Scientist: The target is mitochondrial ribosomal protein S7 from Sinocyclocheilus grahami: MKRKQVEKYHRSPAAKRLEIECNPYTIFQQALENCKPIIGLASVQKGGKSYQVPVPLTDNRRRFLAMKWLITECRDNKHRRTHMYEKLSQELLAAFANEGNVVKRKHDLHKMAEANRAYAHYRWW

The starting binder is a nanobody, numbered sequentially along its chain: QVQLVESGGGLVQAGDSLRLSCAASGRSLIVLSDGWFRQALGKEREFVAVIVSSDGRTYYTDSVKGRFTISRDNAKNTVYLQMNSLKPEDTAVYYCARRAVDEDSDSDQYEATDYWGQGTQVTVSS

A model of the two together, with the target as the first chain:
């Protein structure tokens, strides 16, 4: 029964998942979790060049980045910020559905970290 | 602040073993790698060994391969260099080093900083 509910939940359109979940704190918590990156990047200097290497993130750092990205995405408004509340609601609902600009930013970060995996071995020699 | 302190150096005879320790203290950092370097009198500092934090991979300079082993104890925040079959050519001041990032940054990505210890003398007599 629990497994069938999870499978149905994963197969449902985002609108159906939102319809099932009415608790705004649960919606926010799931949206935030979907925005949290697993791995980050660090800039390392060698021979006058800068390399971006993957670095594991702490839970606090993962939360900080997700929150920062949600805020900065809402502030990046080319038509002024007269609708900041609506923009935040839109980003949170998109993130709850595992979509939207912040989730895309997370995935782009993970792609760069994977591409730079080889640089994690660069050393001081 | 962040501090690296080496210990375990001393005077030994050729063929002996010695274990160096590097204890890290101060504010919490995300460690990328830890390493050992050495500087013999009148020579430039040279790379000895490194351990990568993400996967535990190790690398050694050719002259110490098979004799030296770098390891890390995360619980003690300490890095070790086990030096076996010591030779007079291993005589040097040994420095530990840490490449790490500060977790408490407002930016989207980190900037790595290298931290160095003060060094410990290892002298190998014939």

Where do they meet?

Colleague: The binder's CDR3 pairs with the target strand at L41 to V44 and reaches the helical residues R61, K68 and R105. Its framework, CDR2 and CDR3 surround the target's W124 and W125. All structures and binding changes here are a computational model's predictions, not measurements.

Scientist: What does S33M do in the binder's CDR1?

Colleague: It is predicted to leave binding about the same, so the starting design stays. Methionine rests against the target's W124, which serine only grazes, but the binder's R57 loses its hydrogen bond and packing with target H121. The changes may offset each other.

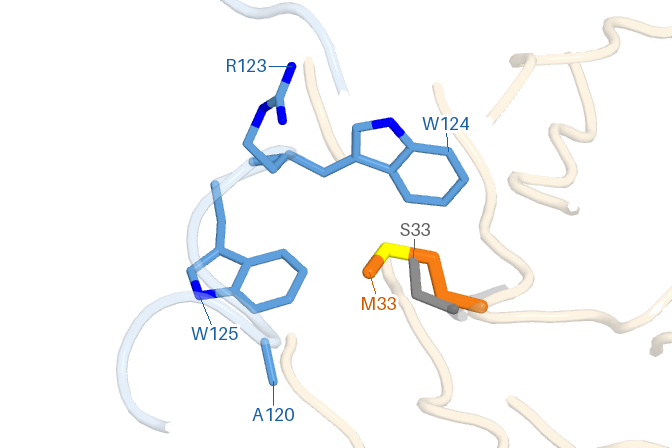
S33M near target R123, W124 and W125, with the old side chain gray, the new one orange and target residues blue. Each close-up shows one of several predicted models, with close polar atoms joined by dashes; the text goes by what most predictions agree on, which may be fewer bonds.

Scientist: And Y110L, in CDR3?

Colleague: That is predicted to stabilize the complex, making it the best design so far. Tyrosine touches the target's A42, V55, L57 and R61 and pairs through its backbone with L41 and S43. Leucine retains only the A42, R61 and S43 contacts, so contacts alone don't explain the gain. Perhaps a smaller side chain fits more easily.

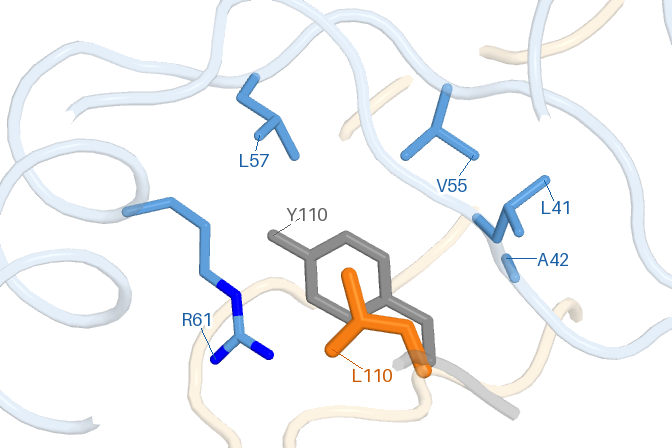
Y110L among target L41, A42, V55, L57 and R61.

Scientist: Building on that, what about D106F+L110W?

Colleague: The pair is predicted to diminish binding and is dropped. Tryptophan recovers contact with the target's V55 and L57, and F106 keeps the backbone hydrogen bond to target K68, but the binder's Q109 loses its bond to target Q52. Bulk at 110 or the loss of an acid near K68 could be responsible.

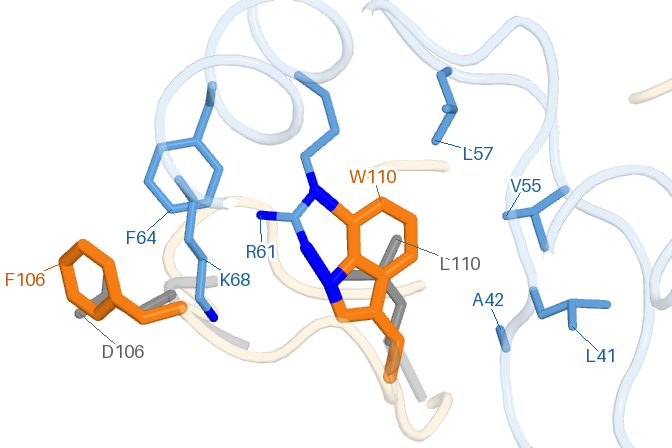
D106F+L110W with target A42, V55, L57, R61, F64 and K68.

Scientist: How does R99L+Q109I fare?

Colleague: It is predicted to boost binding and becomes the best design so far. Like arginine, L99 lies against the target's V44 and W124. I109 trades a hydrogen bond to target Q52 for nonpolar contact with L41 and A42, while the binder's V101 and D108 gain packing with target A42 and W69, respectively. Covering the nonpolar strand plausibly helps, though this variant cannot separate the mutations.

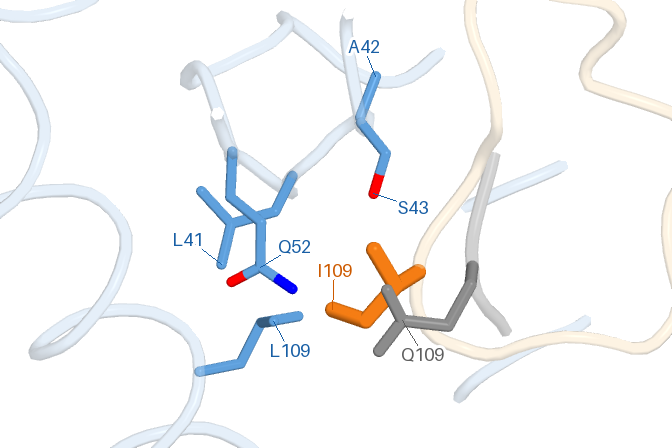
Q109I beside target L41, A42, S43 and Q52.

Scientist: What happens when S33A is added?

Colleague: Predicted binding is essentially unchanged, and the mutation isn't kept. Alanine sits closer against the target's W124, and the binder's V52 and D114 gain contacts with the terminal tryptophans. As with methionine, extra contact here brings no clear benefit.

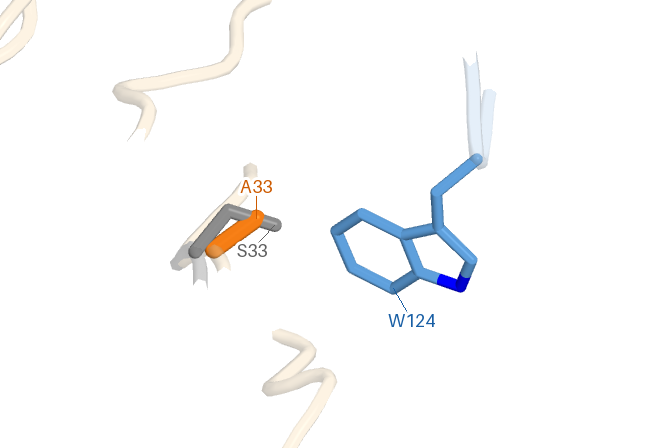
S33A next to target W124.

Scientist: What about A112E, in CDR3?

Colleague: It is predicted to destabilize the complex, so alanine stays. Glutamate preserves the backbone pairing with the target's S43 and the contact with V44, and adds a salt bridge to R123. However, the binder's V101 leaves target A42. Fitting a larger, charged group against the strand may cost more than the salt bridge returns.

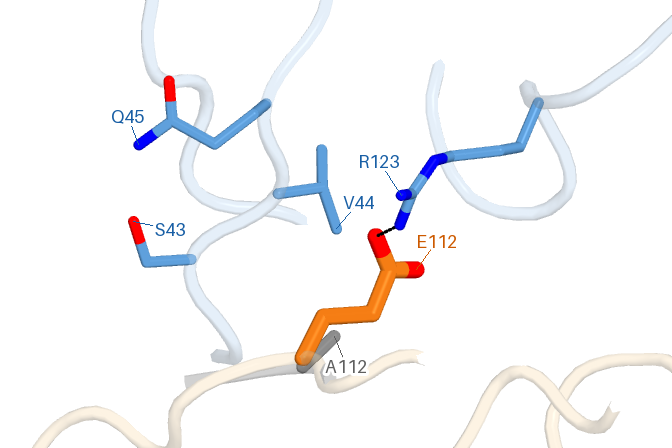
A112E with target S43, V44, Q45 and R123.

Scientist: And L32N+S33Y, both in CDR1?

Colleague: Together they are predicted to diminish binding and are set aside. Tyrosine reaches the target's W124 and W125, but asparagine only brushes V55, where leucine makes solid nonpolar contact. That loss is a plausible cause, although the tyrosine's bulk could also contribute.

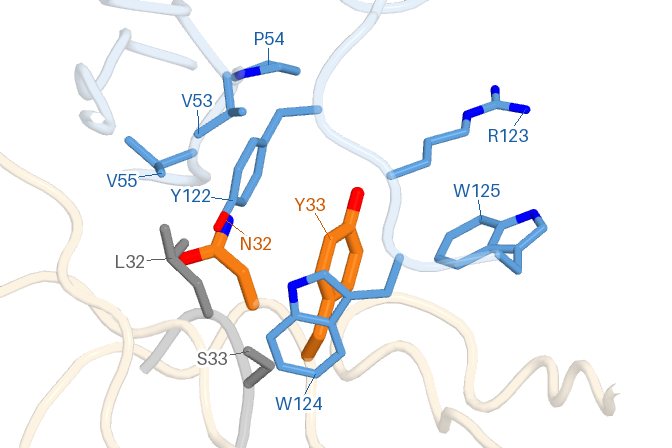
L32N+S33Y near target V53, P54, V55, W124 and W125.

Scientist: What does L110Q do?

Colleague: The prediction shows no real change, so leucine remains. Glutamine makes the same backbone bonds to the target's L41 and S43 and also leans on A42 and R61. This suggests that size and backbone placement matter more here than a strictly nonpolar side chain.

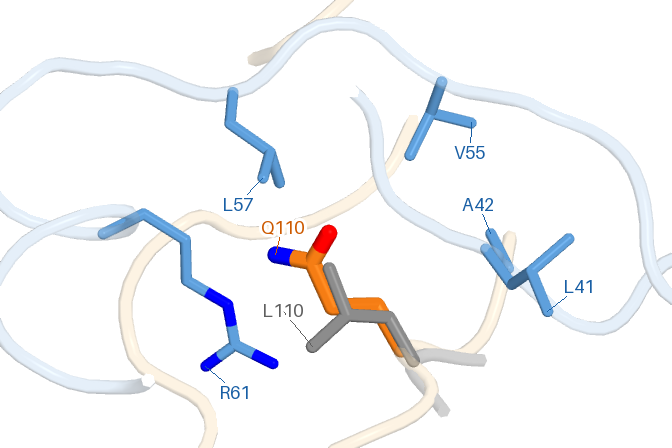
L110Q among target L41, A42, V55, L57 and R61.

Scientist: How about I30F+L99F?

Colleague: That variant is predicted to destabilize the complex and isn't carried forward. F30 settles against the target's P56 and T58, where isoleucine hardly reaches, and F99 adds target Y122 to the V44 and W124 contacts. The binder's V101 loses target A42. The rings may crowd their neighbors, but the contacts give no clear explanation.

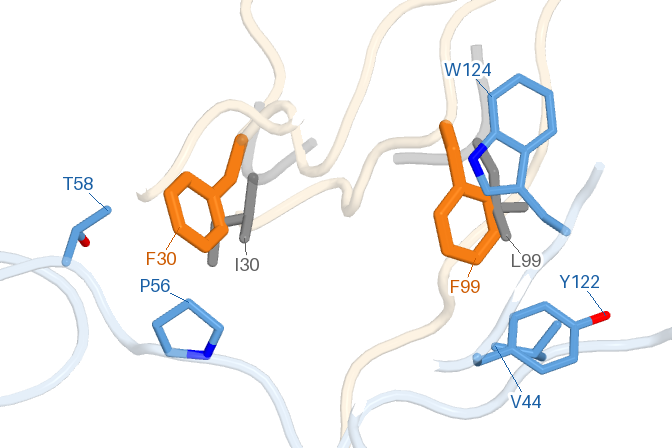
I30F+L99F with target V44, P56, T58, Y122 and W124.

Scientist: What comes of S105R in the binder's CDR3?

Colleague: Arginine there is predicted to diminish binding, so serine stays. Both residues hydrogen-bond through their backbone to the target's R61. With that contact unchanged, a likely explanation is repulsion from placing a positive charge beside an already basic patch.

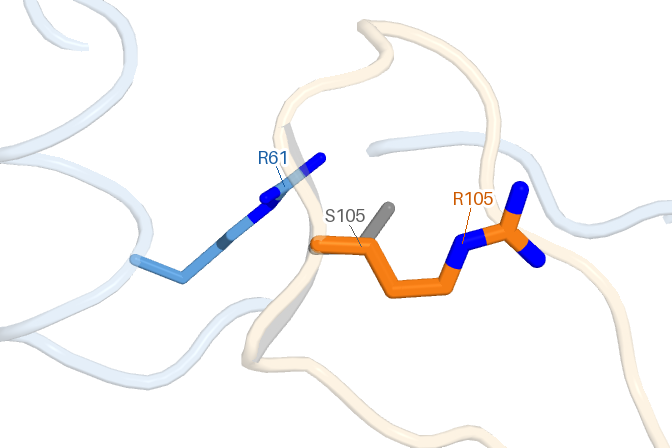
S105R beside target R61.

Scientist: And A112I?

Colleague: It is predicted to destabilize the complex and is rejected. Isoleucine keeps the backbone pairing with the target's S43 and extends its packing from V44 to A42. The added contact doesn't account for the result. Since glutamate also fares worse, room beside the strand may be limited.

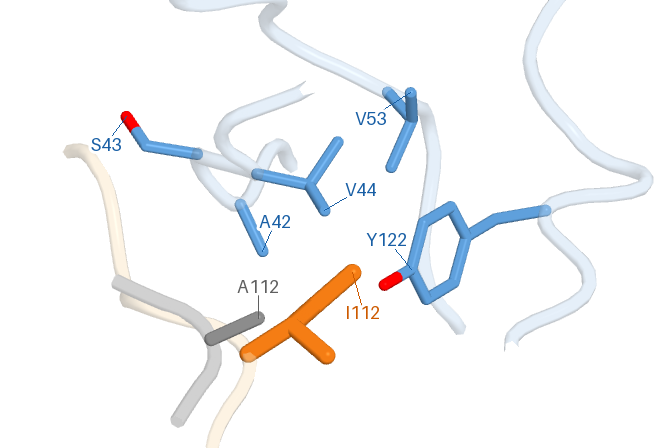
A112I with target A42, S43, V44, V53 and Y122.

Scientist: What is the effect of L99P+V101I?

Colleague: These mutations are predicted to diminish binding, and neither is kept. Proline still touches the target's W124 but loses V44, while I101 meets A42 much as valine does. Proline also removes a backbone NH and restricts the loop, which could reshape CDR3, though its effect isn't isolated.

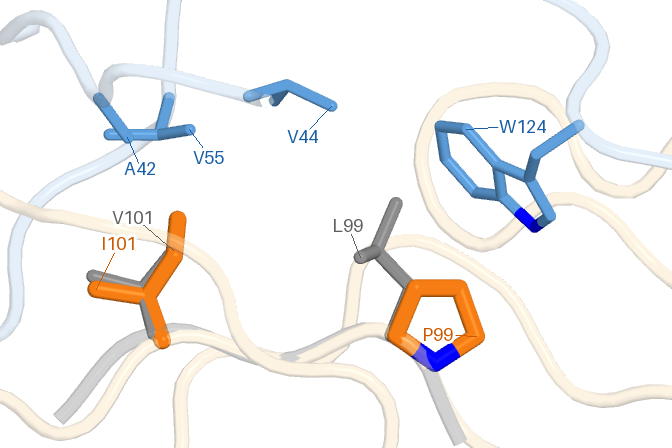
L99P+V101I near target A42, V44, V55 and W124.

Scientist: What about D108E?

Colleague: Predicted stability stays about level, so aspartate is retained. The longer acid moves its salt bridge from the target's K68 to R105, keeps the hydrogen bond to W69 and adds contacts with L65 and R61. With basic partners on either side, this spot seems to suit both acids.

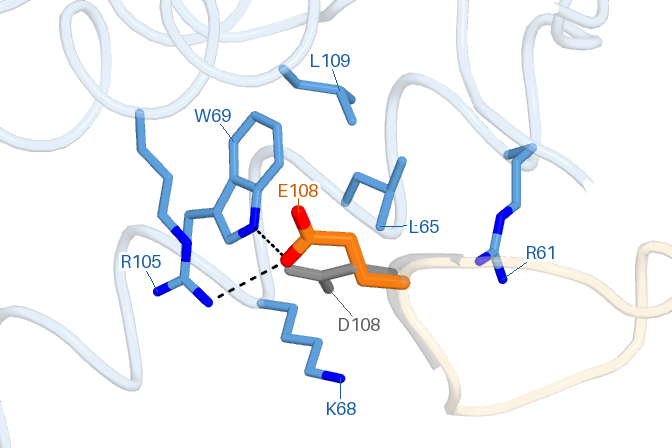
D108E among target R61, L65, K68, W69 and R105.

Scientist: How does V50G+A112P turn out?

Colleague: It is predicted to destabilize the complex severely and is discarded. No reliable binding arrangement emerges, so its contacts are unknown. Glycine removes the CDR2 side chain that supports the target's W125, and proline lacks the backbone NH that could pair with target S43. Either might be disruptive.

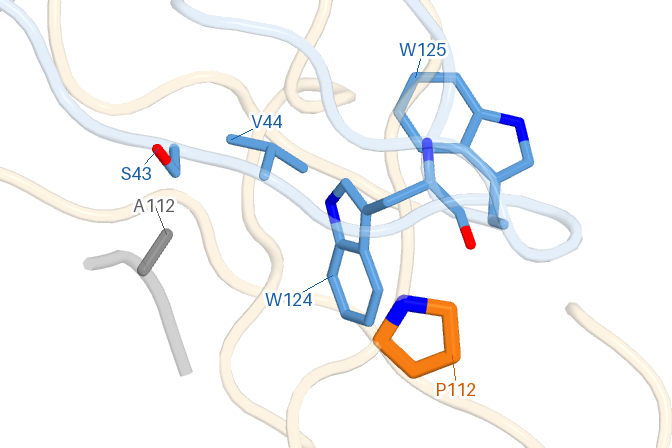
A112P, with the variant laid onto the earlier design's pose, near target S43, V44, W124 and W125.

Scientist: And L99R?

Colleague: Restoring arginine is predicted to boost binding, giving a new best design so far. Where leucine touches the target's V44 and W124, arginine now hydrogen-bonds to the backbone of Y122 and W124 and lies against R123 and W125. The binder's L32 and S33 also engage target R123, while F37, F47 and Y59 give up earlier tryptophan contacts. Arginine's reach and hydrogen-bond donors appear to hold the target's tail in a different arrangement.

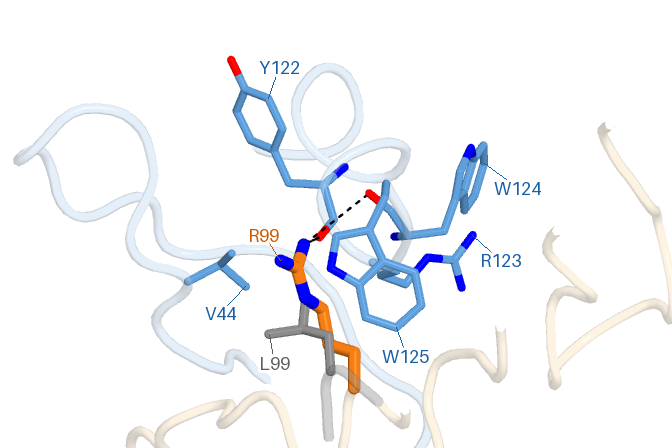
L99R with target V44, Y122, R123, W124 and W125.

Scientist: From there, what does R98A do?

Colleague: It is predicted to diminish binding sharply, so R98 stays. Neither residue more than skims the target's tryptophans. Yet the binder's L32 and S33 lose target R123, and F37 and F47 return to W124 and W125. R98 may therefore act indirectly, supporting the loop shape that positions the tail.

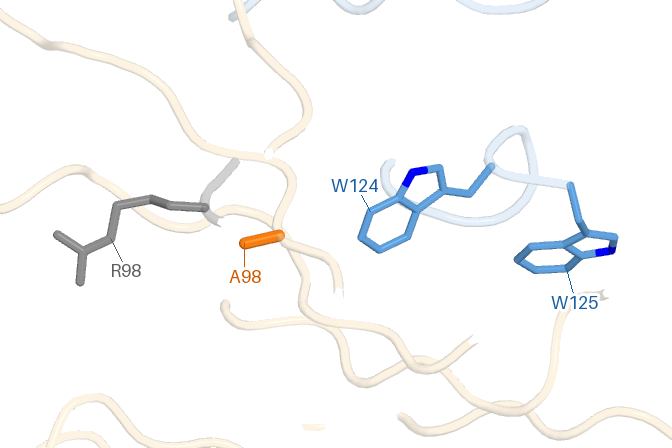
R98A near target W124 and W125.

Scientist: What about A112H?

Colleague: Histidine is predicted to destabilize the complex greatly and isn't adopted. It touches the target's V44 and Q45 and still hydrogen-bonds to S43, but alanine's backbone-to-backbone pairing is gone. The binder's R99 also loses contact with target R123. Again, a larger side chain seems to fit poorly against this strand.

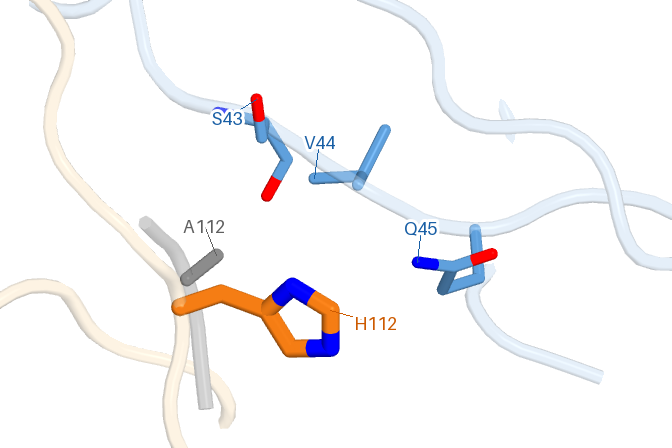
A112H beside target S43, V44 and Q45.

Scientist: And L32G+L110K?

Colleague: This variant is predicted to diminish binding substantially and is dropped. The binder shifts on the target. Glycine gives up leucine's packing with target V55 and R123, while K110 keeps the backbone pairing with S43 but loses L41, A42 and R61. A missing nonpolar anchor and a positive charge near R61 are both plausible causes.

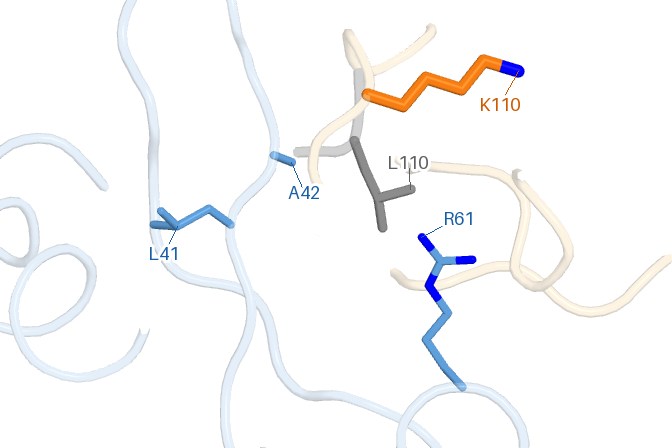
L110K with target L41, A42 and R61.

Scientist: Which design comes out best overall?

Colleague: The one carrying Q109I+Y110L, with R99 restored. It has a confidently modelled interface and is predicted to bind far better than the starting design. It differs from the Y110L variant only by Q109I, so isoleucine earns credit for that further predicted gain.

Its sequence is: QVQLVESGGGLVQAGDSLRLSCAASGRSLIVLSDGWFRQALGKEREFVAVIVSSDGRTYYTDSVKGRFTISRDNAKNTVYLQMNSLKPEDTAVYYCARRAVDEDSDSDILEATDYWGQGTQVTVSS

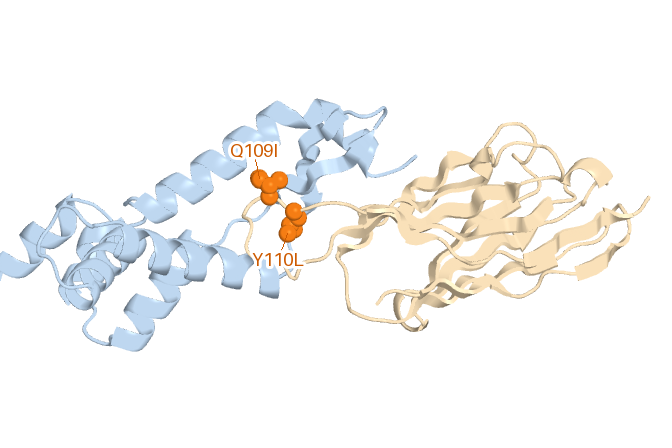
The final complex, with the target pale blue, the binder pale orange and side chains that differ from the start as orange spheres.

Scientist: So what does this target want from a binder?

Colleague: The predictions favor a CDR3 that pairs with the target's L41 and S43 backbone through binder positions 110 and 112. That means alanine at 112, a medium-sized uncharged residue such as leucine or glutamine at 110, and nonpolar isoleucine at 109 beside target L41. Toward the basic helical patch, they favor an acid at binder 108 and backbone hydrogen bonds from 105 to 107.

At the target's tail, they favor the binder's R99 for hydrogen bonding and R98 as probable support, with F37, V50 and Y59 around the tryptophans. The binder's L32 also looks worth keeping against target V55 and R123, though it only changes alongside other mutations.

They disfavor larger side chains at 112 and arginine at 105. Less certainly, since the evidence comes from paired mutations, they argue against prolines at 99 or 112, tryptophan or lysine at 110, and adding aromatic rings simply to make more contact.